# Reading a Mixed-Charge Helical Surface on a RovC-like Domain

How does a small protein hold on to a surface that is greasy in one spot and charged in the next? The target here is a T6SS transcription factor RovC-like DNA-binding domain-containing protein from unclassified Sphingobium. Its site is built mostly from helices, where leucines and alanines sit among acidic and basic side chains, with two aromatic rings nearby. A binder has to cover the greasy patches without burying a charge that has no partner, or setting like charges against each other.

The binder is a minibinder of 85 residues. Structures and binding effects alike are computed predictions here; nothing has been measured in a laboratory, and whether any of these designs really binds is unknown.

Target sequence: MIIDPGPDFPVPHALPGLQQLQQAEDGTHAVLFAGGRTIRLWLRGPQREPRTAFHLLDDPLFDERLRATSHARLWLRGTGGSATPQSDLSPFQAARFDLMLRLLDAHVDGATLRELAYLAYPAMPDLSATLWKASSERRGTHRLLTQALRLRDGDYRDLLRAG

Starting binder sequence: MIPLKEFMKKSISEQMEILIPDSKEALRIMEENGDEDEELRNFLISKLNLFQNSKASDFPDVEATKLSFRKVYVIIRFLKRRYAQ

Predicted starting complex, target first:
Amino acid sequence: MIIDPGPDFPVPHALPGLQQLQQAEDGTHAVLFAGGRTIRLWLRGPQREPRTAFHLLDDPLFDERLRATSHARLWLRGTGGSATPQSDLSPFQAARFDLMLRLLDAHVDGATLRELAYLAYPAMPDLSATLWKASSERRGTHRLLTQALRLRDGDYRDLLRAG
Amino acid sequence: MIPLKEFMKKSISEQMEILIPDSKEALRIMEENGDEDEELRNFLISKLNLFQNSKASDFPDVEATKLSFRKVYVIIRFLKRRYAQ
Repeated sequence: MIIDPGPDFPVPHALPGLQQLQQAEDGTHAVLFAGGRTIRLWLRGPQREPRTAFHLLDDPLFDERLRATSHARLWLRGTGGSATPQSDLSPFQAARFDLMLRLLDAHVDGATLRELAYLAYPAMPDLSATLWKASSERRGTHRLLTQALRLRDGDYRDLLRAG
Repeated sequence: MIPLKEFMKKSISEQMEILIPDSKEALRIMEENGDEDEELRNFLISKLNLFQNSKASDFPDVEATKLSFRKVYVIIRFLKRRYAQ
């Protein structure tokens, strides 16, 4: 996201949700964690206008950029920074979706919850029946499968509303 | 369908080549199963038109483009599992 900061724009180290900050010749590069998503900022300098400007590339993704800019603006102003569910497919979220799709395929093929647990927790030891029933791996696998089933049954459509 | 991790490694051009037939199949599956979700259908039609009428050079922001295409791929994969027989 490209920003030309105005005089009322926060100093970079005071940005809400700041994770990373780098000064470079072309300006300041910041990474924010804002309402459950990562926002990458390029703060260009020097300031040329009395007001902060946001630059949107007019490419085939313009509408997605406009939504992301609106979210970032509200976050920076502190008026819309609540934890809104955002379906940004970061590498972490993508890996989680990939695992859930693999669990679904194995579940349809008749895999038991214990067999699914080896997909979700490859380092899980060979537990006794008693230790398995009480294991965090069992509970975690059941939770993942339940989420995967909800996604399959219609919740994947929530991705249409996210960014 | 290929694993999501493998899809994510492909170029924008390769991703569009995969997404065109996948989007067509998704729309066919919706029609065959009487899925009346107009928002989803319009999303898939819009993305199919985008893929068919664009070149990789039309997308200067590679990372943002791959995030958008990844979302379409995940939606299609879950839709296919919903209607698997």

In the starting model, the binder's helix 4 supplies much of the contact, helped by helix 3 and the residues near the start of the chain. Each variant below is compared with the running best, which at first is this starting design.

## Helix 4 beside Glu64 and Leu159

Binder Lys71 sits on helix 4, near target Glu64 and Leu159. What is the predicted binding outcome of K71H? A reduction. Lys71 forms a salt bridge with Glu64 and rests against Leu159; His71 loses the salt bridge and only grazes Leu89, Leu159 and their neighbors. Histidine is shorter and mostly neutral, so it is probably a weaker partner for an acid. The running best keeps Lys71.

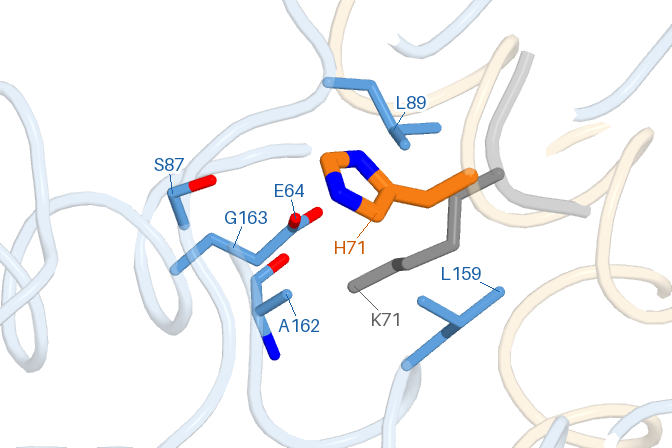
K71H, with the old side chain in gray, the new one in orange and target residues including Glu64, Leu89 and Leu159 in blue. The close-ups each come from a single predicted structure, whose polar contacts are dashed; only those that persist from model to model count as bonds in the text.

## The Tyr156 and Arg157 corner

Further along helix 4, binder Arg82 lies against target Arg152, Asp153 and Tyr156, with its charge close to that of target Arg157. Is predicted binding gained or reduced with R82L? Reduced. Leu82 still touches Arg152 and Asp153 but loses Tyr156. It removes the clash of like charges, yet leucine offers nothing polar in return, which may be why relief alone isn't enough. Arg82 stays.

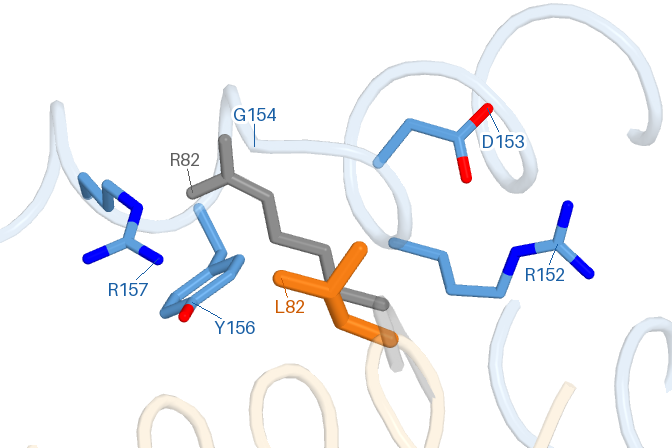
R82L, shown with target residues Arg152, Asp153, Tyr156 and Arg157.

Now take the same arginine and reverse its charge. Does the R82E variant retain, exceed or fall short of the predicted binding of the running best? It exceeds it. Glu82 keeps all three of the old contacts, adds a hydrogen bond to Tyr156 and forms a salt bridge with Arg157. An acid facing a base, where two bases stood before, is the likely reason. R82E is carried forward.

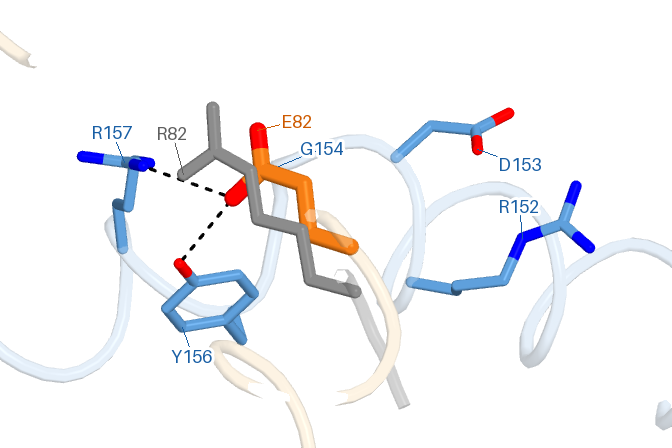
R82E, shown with target residues Arg152, Asp153, Tyr156 and Arg157.

## Helix 3 and the Asp98 face

Two edits come together next: F43Y on helix 3, near target Leu160, and R77Q on helix 4, near target Asp98 and Leu101. Tighter or looser predicted binding? Tighter. Tyr43 still rests on Leu160, and Gln77 still touches Leu101 but gives up Arg77's salt bridge with Asp98. The contacts don't explain the gain, and nothing here shows which edit earns it. Both are carried forward.

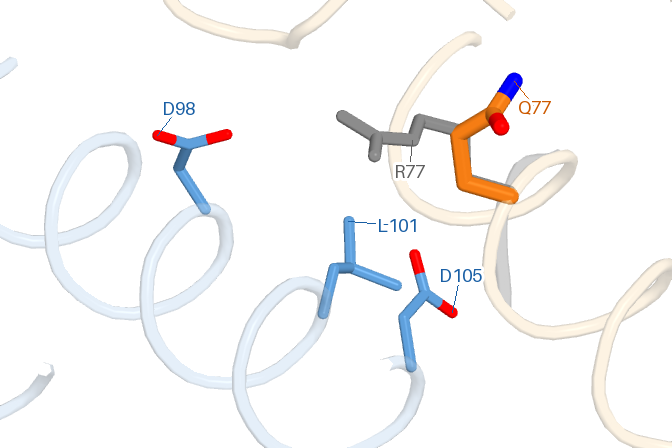
R77Q, shown with target residues Asp98, Leu101 and Asp105.

## The basic end of the site

Near the end of helix 4, binder Tyr83 sits at the rim, just reaching target Arg157. What does Y83H do to predicted binding? No meaningful shift. Tyrosine and histidine both only brush Arg157, so there is probably little here to win or lose. The running best keeps Tyr83.

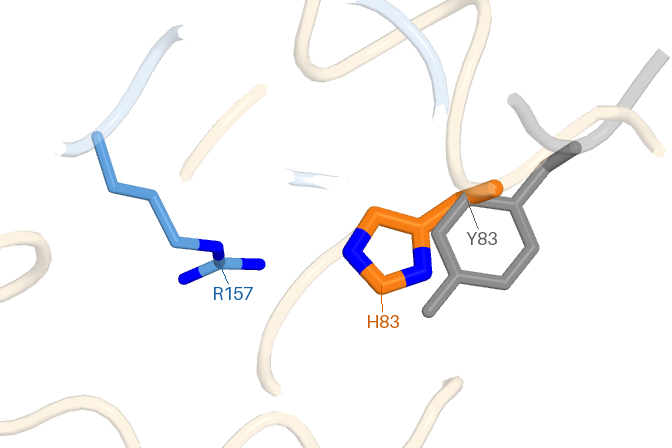
Y83H, shown with target residue Arg157.

Consider E39R on helix 3, beside target Leu160, together with E82K on helix 4. Is predicted binding gained or reduced? Neither; it is about unchanged. Arg39 keeps its contact with Leu160, and its side chain hydrogen-bonds to the backbone of Arg157. Lys82 loses Glu82's salt bridge with Arg157 and its hydrogen bond to Tyr156, and brings like charges together again. Gains and losses may offset each other, but the pair can't be separated. Neither edit is kept.

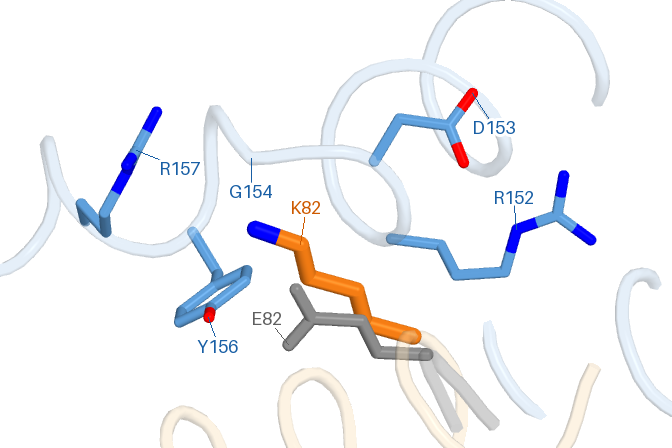
E82K, shown with target residues Arg152, Asp153, Tyr156 and Arg157.

## Asp105 and the leucines around it

Binder Arg81, on helix 4, touches target Leu101 and Arg152 and forms a salt bridge with target Asp105. Does the R81N variant retain, exceed or fall short of the running best in predicted binding? It falls short. Asn81 still touches Arg152 and picks up Leu104, but loses Leu101 and the salt bridge. Asparagine is short and uncharged, so it likely can't replace arginine's pairing with the acid. Arg81 stays.

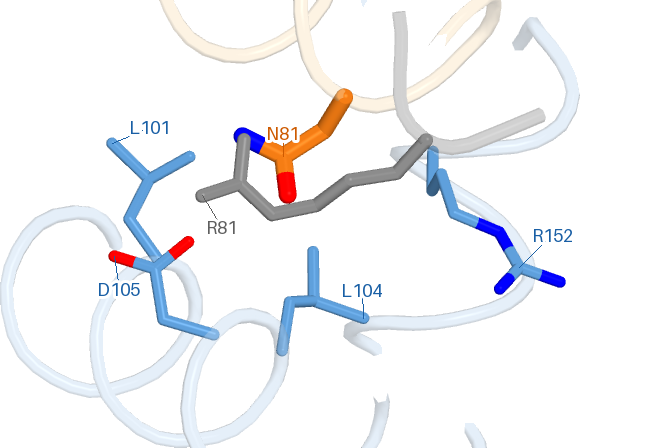
R81N, shown with target residues Leu101, Leu104, Asp105 and Arg152.

Two more helix 4 edits arrive as a pair: L67M, beside target Asp88, and Q77W, beside target Leu101. Tighter or looser predicted binding? Looser. Both new side chains keep their old contacts, but neighbors lose some: Arg70 leaves Ala94, Phe78 leaves Leu104 and Arg81 leaves Leu101. Tryptophan's bulk may crowd them, though the pair doesn't isolate it. Leu67 and Gln77 remain.

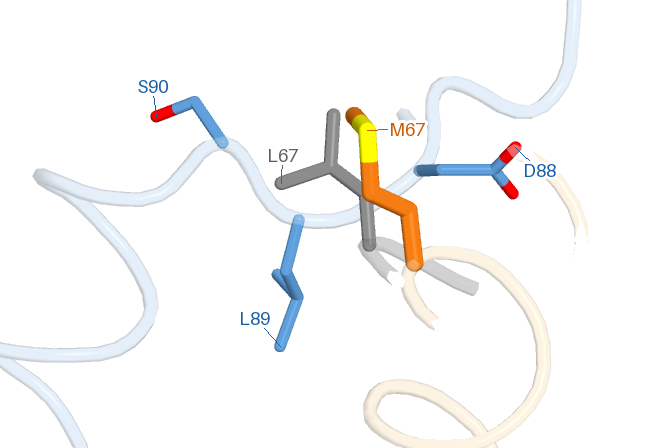
L67M, shown with target residues Asp88, Leu89 and Ser90.

## The start of the chain and helix 3

At the start of the chain, binder Met1 just reaches target Asp105, while Leu40 on helix 3 rests on target Arg157 and Leu160. What is the predicted outcome of M1W with L40F? No meaningful shift. Trp1 gains contact with Asp98, Leu101 and Arg102 and a hydrogen bond to Asp105; Phe40 adds Tyr156. The contacts look richer, yet they don't explain why the prediction stays level. Both old residues are kept.

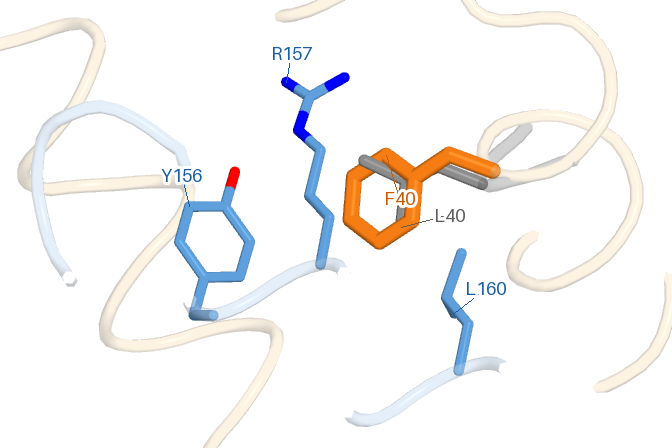
L40F, with the old binder laid onto the new pose and target residues Tyr156, Arg157 and Leu160.

E39R returns, this time with Y83I. Is predicted binding gained or reduced? Neither, really. Arg39 again rests on Leu160 and hydrogen-bonds to the backbone of Arg157, but now lies close to the like charge of target Arg161. Ile83 has no steady contact with the target, and the binder settles into a somewhat different pose. The new hydrogen bond may be offset by the repulsion. The running best is unchanged.

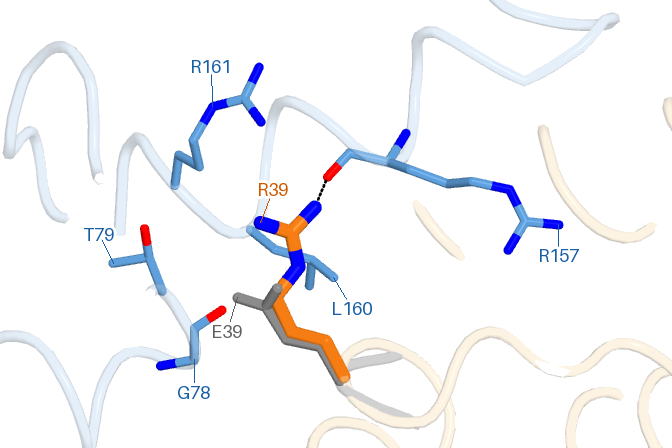
E39R, with the old binder laid onto the new pose and target residues including Arg157, Leu160 and Arg161.

## From the Phe97 pocket to Asp105

Binder Phe78, on helix 4, reaches target Phe97, Leu101, Leu104, Leu151 and Tyr156. Does a variant with F78W and Q77H retain, exceed or fall short of the running best's predicted binding? It falls short. Trp78 loses Phe97 while reaching Met100, Ala148 and Arg152, and His77 still touches Leu101. The larger ring may fit the greasy pocket less well, but His77 could equally be at fault. Phe78 and Gln77 stay.

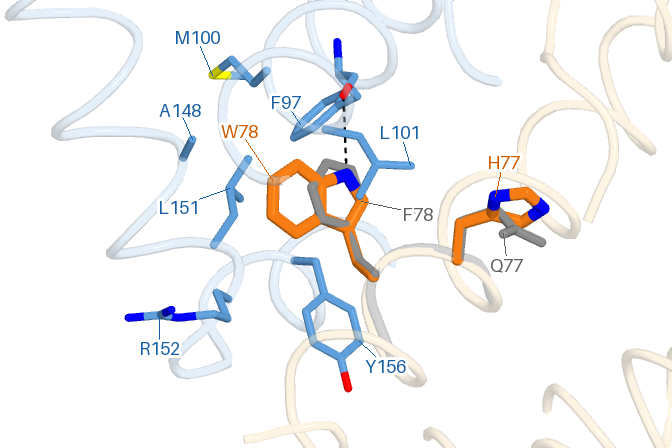
F78W and Q77H, with the old binder laid onto the new pose and target residues including Phe97, Leu101, Leu151 and Tyr156.

Back to Arg81, with its charge reversed. Tighter or looser predicted binding after R81E? Looser, by a large margin. Glu81 abandons Leu101, Arg152 and Asp105, and merely grazes Arg138 and His142. An acid placed beside Asp105 would be repelled, which probably accounts for much of the loss. Arg81 stays.

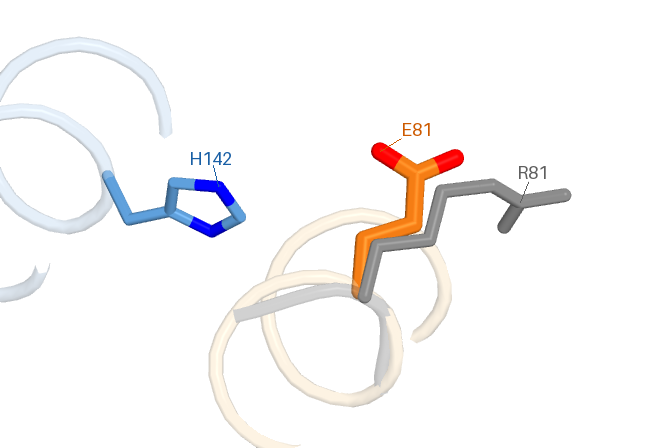
R81E, with the old binder laid onto the new pose and target residue His142.

R81Q comes with D35T, an edit in a binder loop where Asp35 forms a salt bridge with target Arg157. What happens to predicted binding? A reduction. Gln81 keeps Arg152, gains Leu104 and hydrogen-bonds to Asp105, but loses the salt bridge; Thr35 only skims Arg157. Two charge pairs disappear at once, a plausible cause that can't be assigned to either edit. Neither is kept.

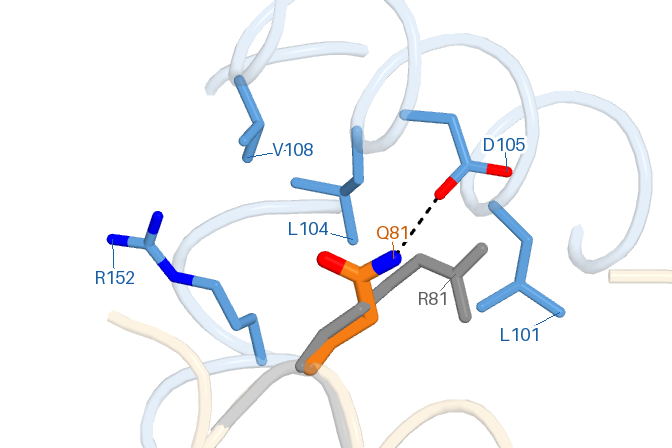
R81Q, with the old binder laid onto the new pose and target residues including Leu101, Leu104, Asp105 and Arg152.

## The Leu89 and Ala94 edge

On helix 4, binder Arg70 touches target Ala94 and hydrogen-bonds to the backbone of Leu89, while Lys71 does the same to the backbone of Leu159. Is predicted binding gained or reduced with R70F and K71H together? Gained. Phe70 keeps Ala94 without the hydrogen bond; His71 keeps its hydrogen bond and now touches Leu89. The pose shifts, bringing Met1 to Leu101 and Leu4 to Ala95. Phenylalanine may suit the greasy edge better, but K71H alone lowered the prediction on the starting design, so the partner edit or the changed background matters. Both edits are carried forward.

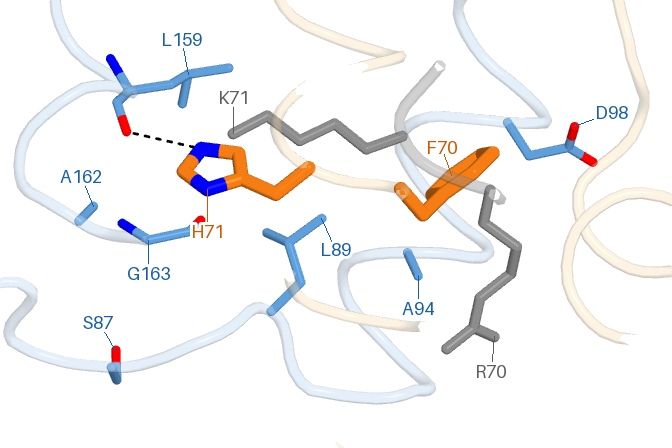
K71H and R70F, shown with target residues including Leu89, Ala94, Asp98 and Leu159.

Next, H71K restores the lysine while E82R restores the arginine. Does this variant retain, exceed or fall short of the running best in prediction? It roughly retains it. Lys71 touches Leu89 and Leu159 and hydrogen-bonds to the backbones of Ser87 and Leu159. Arg82 keeps its hydrogen bond to Tyr156 but trades the salt bridge with Arg157 for like charges. Lysine's extra contacts may compensate. His71 and Glu82 stay.

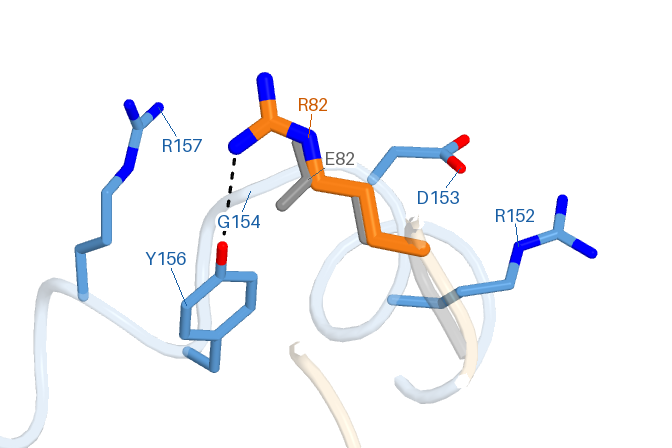
E82R, with the old binder laid onto the new pose and target residues Arg152, Asp153, Tyr156 and Arg157.

Finally, K47A on helix 3, away from the target, joins L79A on helix 4, beside target Tyr156. Tighter or looser predicted binding? Neither, really. Position 47 has no steady contact before or after, and Ala79 still touches Tyr156, so little of substance is probably lost. The running best stands.

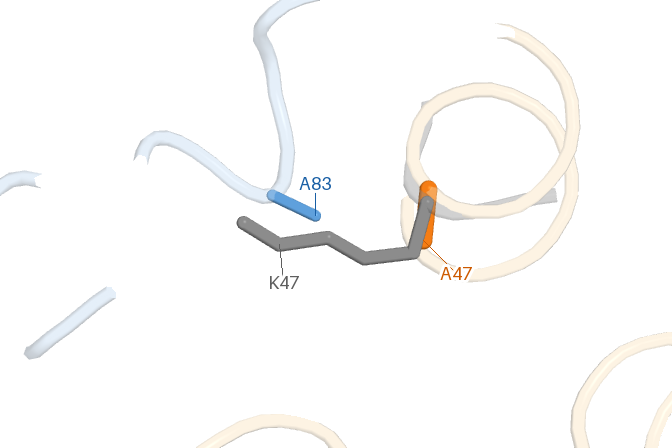
K47A, shown with target residue Ala83.

The overall best is therefore the variant that brought in R70F and K71H, on top of R82E, F43Y and R77Q. It is predicted to bind far better than the starting design.

Final binder sequence: MIPLKEFMKKSISEQMEILIPDSKEALRIMEENGDEDEELRNYLISKLNLFQNSKASDFPDVEATKLSFFHVYVIIQFLKREYAQ

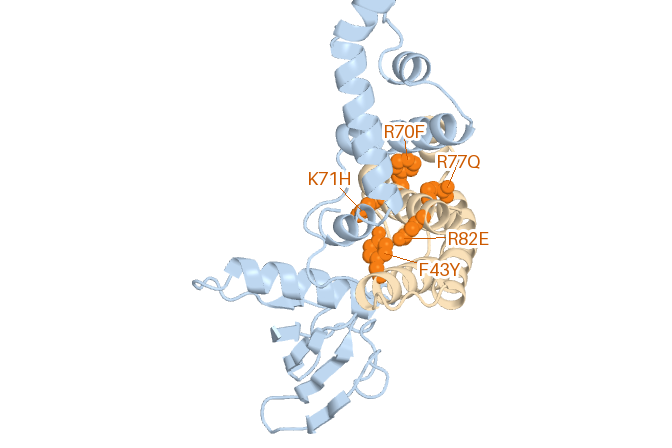
The whole final complex, with the target in pale blue, the binder in pale orange and the side chains that differ from the start as orange spheres.

## What this target wants from a binder

The predictions favor a greasy core on helix 4. Phe78 sits among Leu101, Leu104, Leu151 and Tyr156, and tryptophan there fell short, though only alongside Q77H. Leu4, Leu40, Val74 and Ile75 extend this greasy contact.

Around it, charge should be matched. Position 81 wants a long basic side chain for Asp105: asparagine and glutamate each fell short alone, as did glutamine beside D35T. At position 82, glutamate suits Arg157 and Tyr156 better than the original arginine, and leucine is best avoided. Lysine and arginine later held level there, but only with other edits, so that preference depends on context.

Gln77 arrived in a successful pair, while tryptophan and histidine there came in weaker ones; a modest polar side chain is a reasonable but unproven choice. Phe70 and His71 are favored together, not necessarily apart. Positions 39 and 83 look tolerant. Above all, avoid setting an acid against Asp105, and don't assume that more contacts mean a better prediction.